An isoleucine on one of the target's helices marks this site, a greasy side chain that the starting binder approaches with both of its own helices. The target is a DUF6973 domain-containing protein from Pseudomonadota, and the binder is a 64-residue minibinder. Every structure and outcome here is computed, with each design judged at its predicted interface, and none is measured.

Target sequence: MDFVIKGLLTNLTPSEKIFLISHPSHVTTIRDNANTASREAHRRFARNGLYNGVGDAFRHCYWSAMLARDIGVENATRFTTAHEAYDANPAQERAMDLHNNSVGVAIGEAHPNANDSVLALFCIDALNEEKLMTSLPETGEAY

Starting binder sequence: MSRTPDEQLEAVLSHMRTAEIEKPRIMKSYAEAGNPEAYQEVAEIFQDVFDAYYARRDELRRQQ

Structure prediction before any mutation:
């Protein structure tokens, strides 16, 4: 196992680090899916000048969809929850991100044979159908 | 609305308890795999995790 991920672990939540060291066979997949989601979000939303929840909502949905497809619903939910589990995460932002992650997990679960491009289009559909949260909820207690 | 310092402290303490429970299981798995470099790297990761939690816990306790 190549643990070159030490540098990556300095930018991860403690909960993410624990998940990855307890599931080392998923490290490469999680990293590659995160990079793919980030690149696609920048490609699709950079020109809109939207620096807020729209691109980020898509990114969380798409990343979570690929994870659910690739490592299963339980692991995808656990890791994306760990991603949001830093103590400085405002409750409203956490609630928004957890919601969008859950939409993505459902997409990936429903489409286990879809390639990356197809999953991205399903996440775009979810965005256009207003299934993703693109602004902060009134309270962070509802998630 | 942001978490209160008390809520943030409870979250940190809960995460610390989880890490304490998981550490012996994870370290045993790496010991049994017979890769001492990976074992050492994981031990260092746990140390970094606990150091981060200790620092945050102490900061939050000052706010109580």
């Amino acid at each position: 196992m190549d643990f070159v991920i030490k540098g990556l672990l300095t930018n991860l939540t403690p909960s993410e680090k624990i998940f990855l060291i307890s599931h080392p066979s998923h490290v490469t997949t999680i990293r590659d899916n995160a990079n793919t989601a980030s690149r696609e979000a920048h490609r699709r939303f950079a020109r809109n000048g939207l620096y807020n929840g729209v691109g980020d909502a898509f990114r969380h949905c798409y990343w979570s969809a690929m994870l659910a497809r690739d490592i299963g619903v339980e692991n995808a939910t656990r890791f994306t929850t760990a991603h949001e589990a830093y103590d400085a995460n405002p409750a409203q932002e956490r609630a928004m991100d957890l919601h969008n992650n859950s939409v993505g997990v459902a997409i990936g679960e429903a489409h286990p044979n879809a390639n990356d491009s197809v999953l991205a289009l399903f996440c775009i559909d979810a965005l256009n159908e207003e299934k993703l949260m693109t602004s902060l909820p009134e309270t962070g207690e509802a998630y | 609305m942001s978490r209160t310092p008390d809520e943030q402290l409870e979250a940190v303490l809960s995460h610390m308890r989880t890490a304490e429970i998981e550490k012996p299981r994870i370290m045993k798995s790496y010991a049994e795999a017979g890769n001492p470099e990976a074992y050492q790297e994981v031990a260092e990761i746990f140390q970094d995790v606990f150091d981060a939690y200790y620092a945050r816990r102490d900061e939050l306790r000052r706010q109580q």

That isoleucine is the target's Ile21. Each mutant is made from, and compared with, the template, meaning the best design so far. All mutations are in the binder.

Briefly: what do H15Y, V42L and L60M together do to binding?

Prediction: They impair it severely, and the mutant cannot be placed reliably on the target. In the template, binder His15 grazes the target's Ser15 and Ala85, Val42 rests against target Ile21, and Leu60 has no lasting contact. Larger side chains at 15 or 42 may crowd the interface, but the three effects cannot be separated.

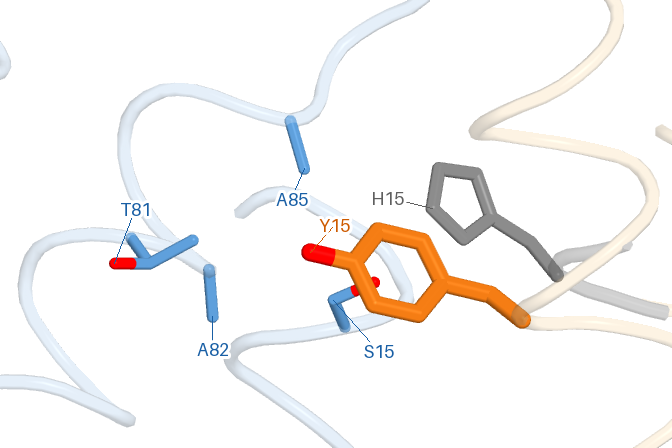
H15Y laid onto the template's pose near target Ser15 and Ala85, with the old side chain gray, the new one orange and target residues blue. Dashes in these pictures mark polar contacts in a single prediction; some don't hold up in repeat predictions, and the text doesn't count them.

Is Q63M likely to be harmful to binding?

Prediction: No, likely neutral. Position 63 lies near the end of the binder's second helix, where neither glutamine nor methionine keeps contact with the target. The template stays.

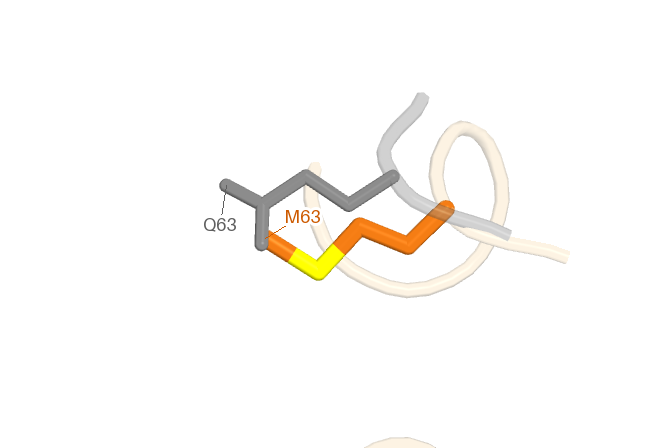
Q63M, with no target residue close enough to draw.

Is Y30M harmful or helpful to the complex with the target?

Prediction: Very harmful, with no dependable binding position left. Tyr30, on the binder's first helix, lies against the target's Phe3 and Ile21 and hydrogen-bonds to the Ile21 backbone. Methionine is hydrophobic but has neither ring nor hydroxyl, so it probably cannot fill this double role.

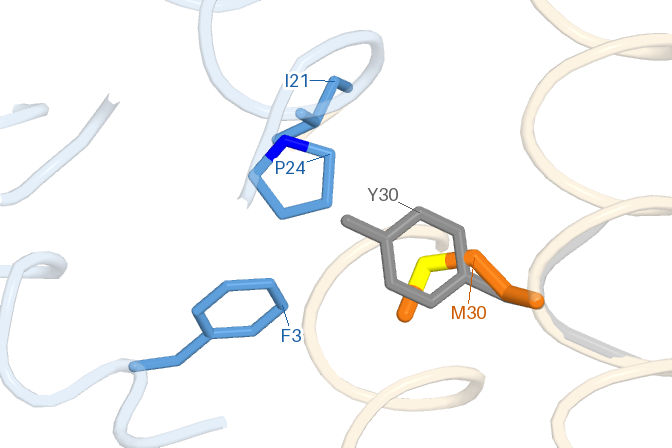
Y30M laid onto the template's pose, beside target Phe3, Ile21 and Pro24.

Briefly: how does I45V affect binding?

Prediction: No real effect. On the binder's second helix, valine reaches the target's Leu9, Lys17 and Ile21 just as Ile45 does, although binder Tyr30 loses its packing against target Phe3 and Ile21. A smaller branched hydrophobe seems adequate here, but it is not adopted.

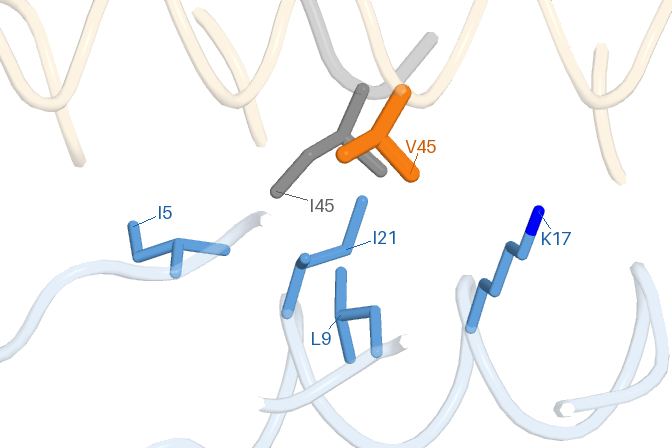
I45V among target Ile5, Leu9, Lys17 and Ile21.

Are Q8T, Y53F and R56L together likely to be harmful to binding?

Prediction: Yes, likely very harmful, and the model finds no convincing complex. In the template, binder Gln8 skims the target's Asp87, Tyr53 leans on target Pro14, and Arg56 lies against Asp87 in a salt bridge. Leucine cannot form that charge pair, which is a plausible cost, though no one mutation can be blamed.

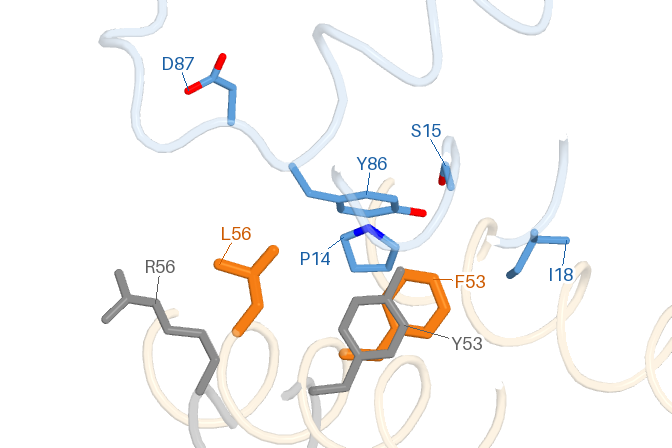
Y53F and R56L near target Pro14, Ile18 and Asp87.

Is I26F harmful or helpful to the complex?

Prediction: Very harmful, leaving the binder's placement uncertain. Ile26, on the binder's first helix, fits against the target's Ile21 and Ser22. Phenylalanine keeps the hydrophobic character, so the trouble is probably the size and shape of its rigid ring.

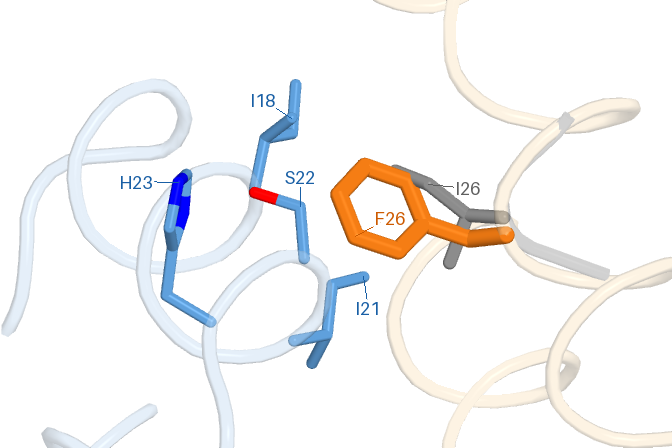
I26F laid onto the template's pose, by target Ile18, Ile21 and Ser22.

Briefly: what does F46M do to binding?

Prediction: Essentially nothing. Binder Phe46 touches the target's Ile21, whereas methionine settles against target Ile18, and binder Ala38 loses touch with target Phe3. Trading one hydrophobic contact for another appears to come out even, so the template keeps Phe46.

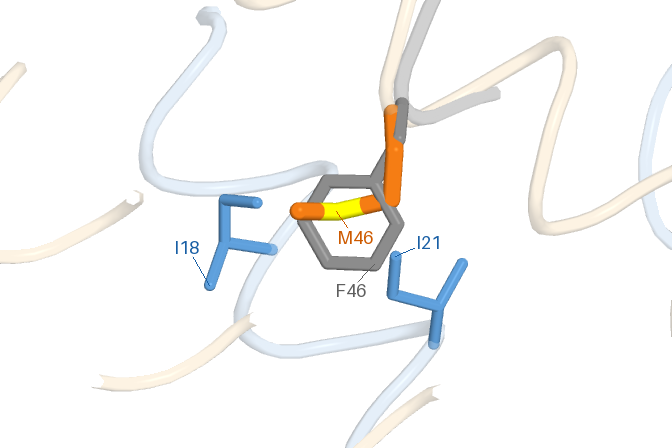
F46M beside target Ile18 and Ile21.

Is E44L likely to be harmful to binding?

Prediction: No, likely neutral. Binder Glu44 forms a salt bridge with the target's Lys6, while leucine finds no stable partner, and binder Tyr30 also loses its packing against target Ile21. The bridge may be worth little, as is common for charge pairs exposed to water.

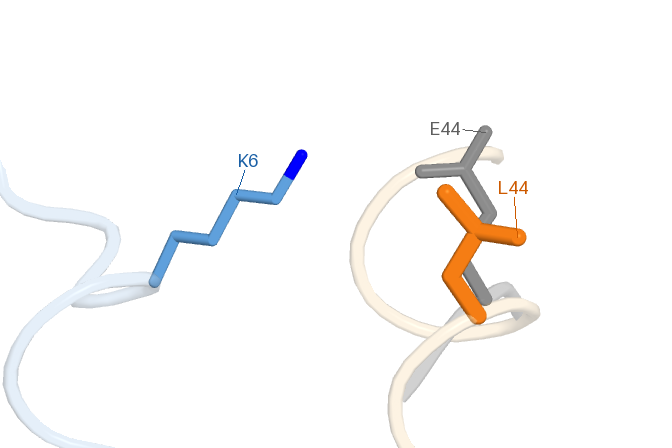
E44L near target Lys6.

Is E44A harmful or helpful to the complex?

Prediction: Neither, roughly neutral. Alanine also gives up the bridge to the target's Lys6 and puts nothing in its place. With a large and a small replacement both tolerated, the bridge looks dispensable. Neither replacement is carried forward.

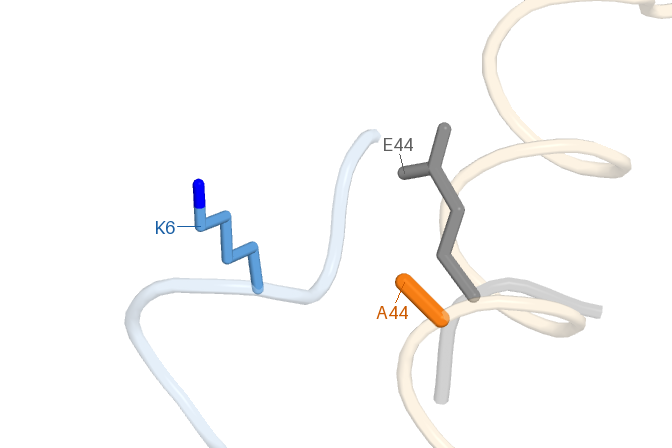
E44A near target Lys6.

Briefly: how do I26V, E41D and I45L together affect binding?

Prediction: They impair it badly, and no reliable docked arrangement emerges. In the template, binder Ile26 meets the target's Ile21 and Ser22, Glu41 lies along target Lys6, and Ile45 covers target Leu9, Lys17 and Ile21. Each mutation is conservative, but shortening or reshaping all three side chains may spoil the fit. Their individual shares are unknown.

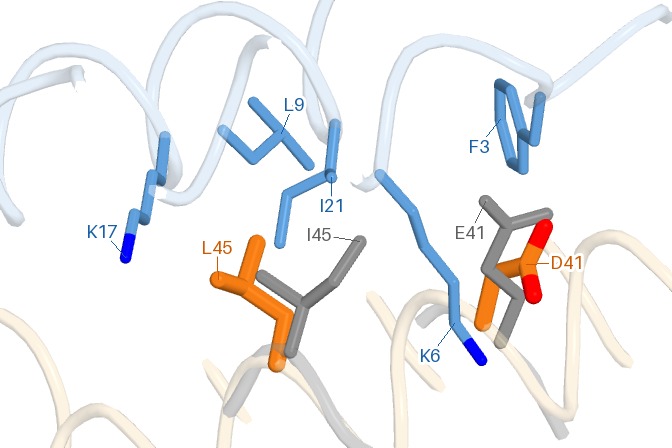
I45L and E41D laid onto the template's pose, near target Lys6, Leu9, Lys17 and Ile21.

Is V42A likely to be harmful to binding?

Prediction: No, likely beneficial. Binder Val42 presses against the target's Ile21, which alanine only brushes. Binder Phe46 gains contact with target Ile18, while Tyr30 and Ala38 lose theirs with target Phe3. Less bulk may let the second helix settle more comfortably over the target's isoleucines. This mutant becomes the template.

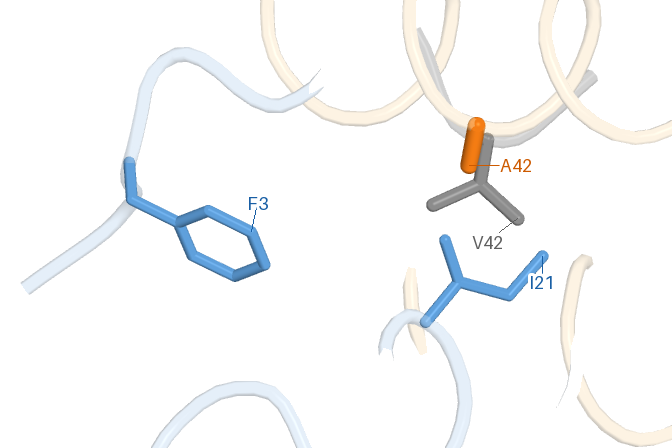
V42A near target Phe3 and Ile21.

Is K23L harmful or helpful to the complex?

Prediction: Very harmful, with the binder no longer placed convincingly. Lys23, on the binder's first helix, has no persistent contact with the target, so the contacts do not explain this result.

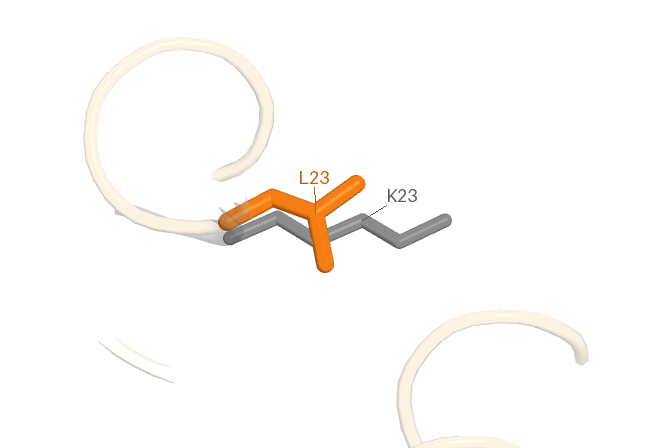
K23L laid onto the template's pose, with no target residue close enough to draw.

Briefly: what does R56V do to binding?

Prediction: It impairs it severely, leaving no trustworthy complex. In this template, binder Arg56 only grazes the target's Ala88, which hardly accounts for such a loss. A long, positive side chain may suit the neighborhood of target Asp87, and valine is also less favorable in a helix.

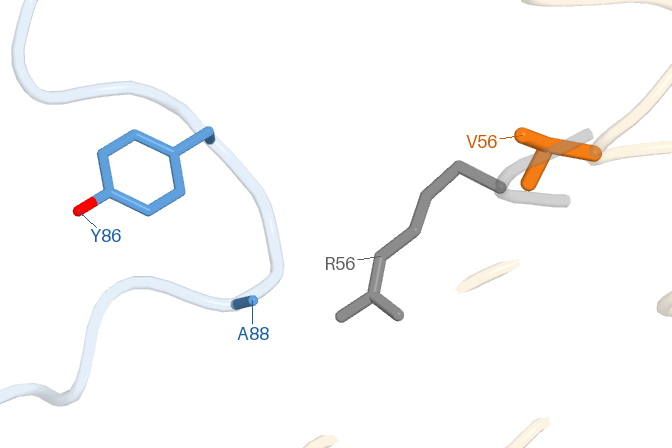
R56V near target Tyr86 and Ala88.

Are Q8R, E10A and H15M together likely to be harmful to binding?

Prediction: No, likely beneficial. All three lie on the binder's first helix. Arg8 reaches the target's Asp87, where Gln8 has no lasting contact in the template, and Met15 takes over from His15 against target Ala85. Position 10 stays clear of the target. Binder Tyr30, Ala38 and Glu41 also gain contact with target Phe3. More positive charge probably suits this acidic loop, but the credit belongs to the set, and all three enter the template.

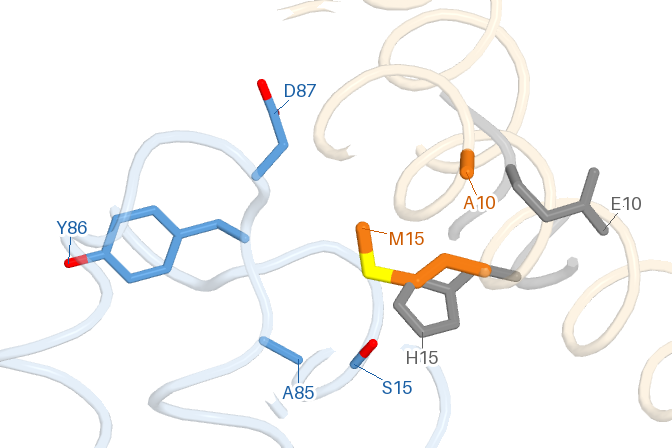
H15M and E10A, with target Ser15, Ala85, Tyr86 and Asp87.

Is E41I harmful or helpful to the complex?

Prediction: Very harmful, and the binding position becomes uncertain. Binder Glu41 now lies against the target's Phe3 and Lys6 and hydrogen-bonds to the Lys6 backbone. Isoleucine is shorter, branched and nonpolar, and may be a poor match for this partly polar spot.

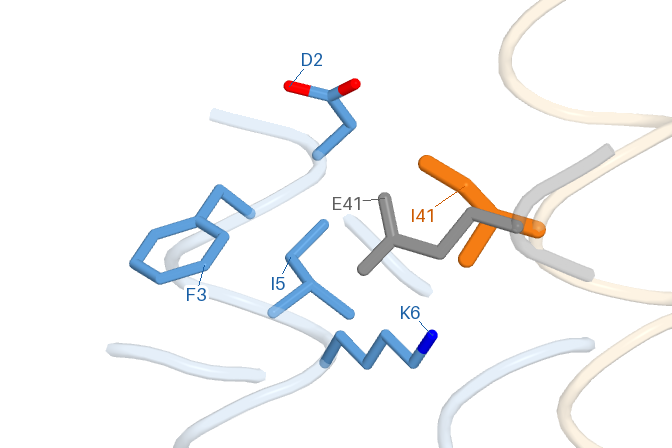
E41I near target Phe3, Ile5 and Lys6.

Briefly: how do R25A, A38L and E41I together affect binding?

Prediction: They impair it greatly. Binder position 25 is out of contact before and after. Leu38 loses Ala38's contact with the target's Phe3, and Ile41 keeps none of Glu41's contacts with target Phe3 and Lys6. Binder Tyr30 also leaves Phe3, though Ile45 gains target Lys17. E41I is damaging alone and could account for the result, so the other two cannot be judged.

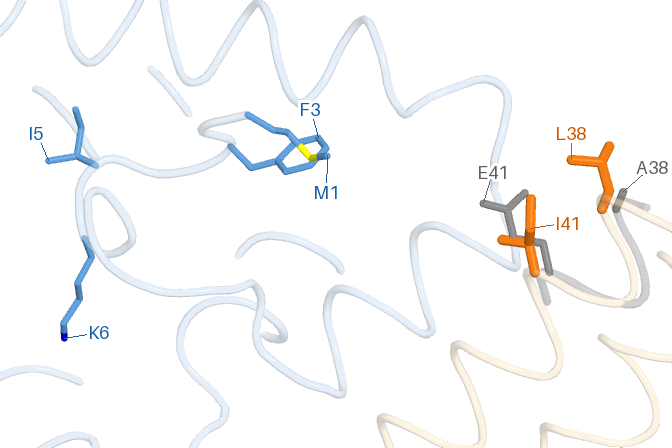
E41I and A38L near target Met1, Phe3, Ile5 and Lys6.

Is A52T likely to be harmful to binding?

Prediction: No, likely strongly beneficial. On the binder's second helix, Ala52 only just reaches the target's Pro14, while threonine sits against it. Binder Arg8 gains a hydrogen bond to the backbone of target Asp87, and Asp48 gains a salt bridge with target Lys17. Binder Ala38 and Arg56 lose their packing against target Phe3 and Asp87, respectively. The slightly larger side chain probably fills a gap and steadies its surroundings. This mutant becomes the template.

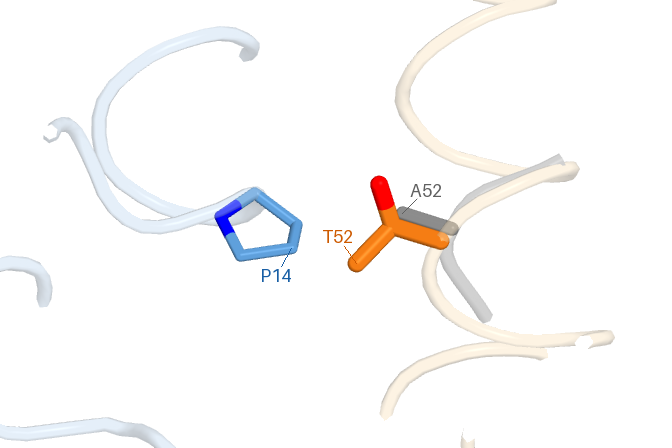
A52T beside target Pro14.

Is E41R harmful or helpful to the complex?

Prediction: Neither, roughly neutral. Arginine gives up binder Glu41's contacts with the target's Phe3 and Lys6 and lies against target Ile5 instead. Since reversing the charge is tolerated and isoleucine is not, length and polarity probably matter more here than negative charge. The template keeps Glu41.

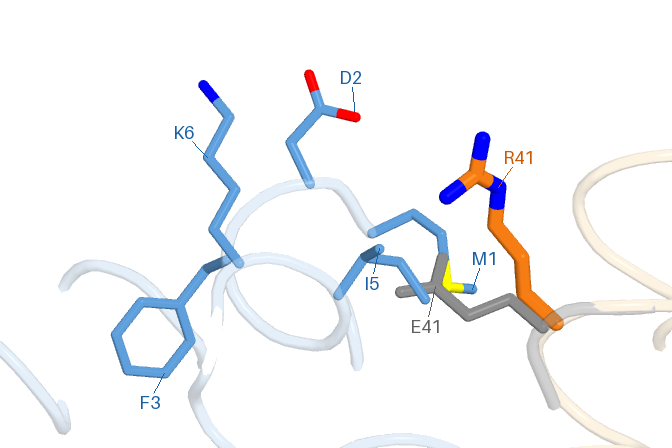
E41R near target Phe3, Ile5 and Lys6.

The best design carries Q8R, E10A, H15M, V42A and A52T. It is predicted to bind far better than the starting binder, and its interface is modelled with confidence.

Final binder sequence: MSRTPDERLAAVLSMMRTAEIEKPRIMKSYAEAGNPEAYQEAAEIFQDVFDTYYARRDELRRQQ

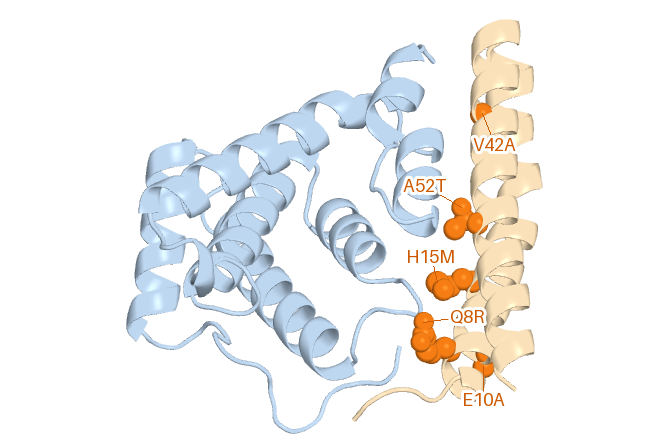
The whole final complex, with the target pale blue, the binder pale orange and the side chains that differ from the start shown as orange spheres.

The predictions favor a closely fitted hydrophobic face over the target's Pro14, Ile18 and Ile21. On the binder, that means Ile26 against target Ile21, and Tyr30, which offers Ile21 both a ring and a hydrogen bond to its backbone. Position 42 does better with alanine than valine, while 52 does much better with threonine, joining Val49 and Tyr53 around target Pro14. Positions 45 and 46 are more forgiving, accepting valine and methionine respectively.

Around that core, the predictions favor long polar side chains. Binder Arg3, Arg8 and Arg56 gather at the target's Asp87 loop, with Met15 against target Ala85, although Arg3 is untested and Arg8 and Met15 are tested only within a set. Binder Asp48 pairs with target Lys17, position 41 accepts glutamate or arginine, and the salt bridge from Glu44 appears optional.

The predictions argue against phenylalanine at binder position 26, methionine at 30, isoleucine at 41 and valine at 56. They also argue against leucine at 23, a reminder that a residue with no target contact is not always free to change.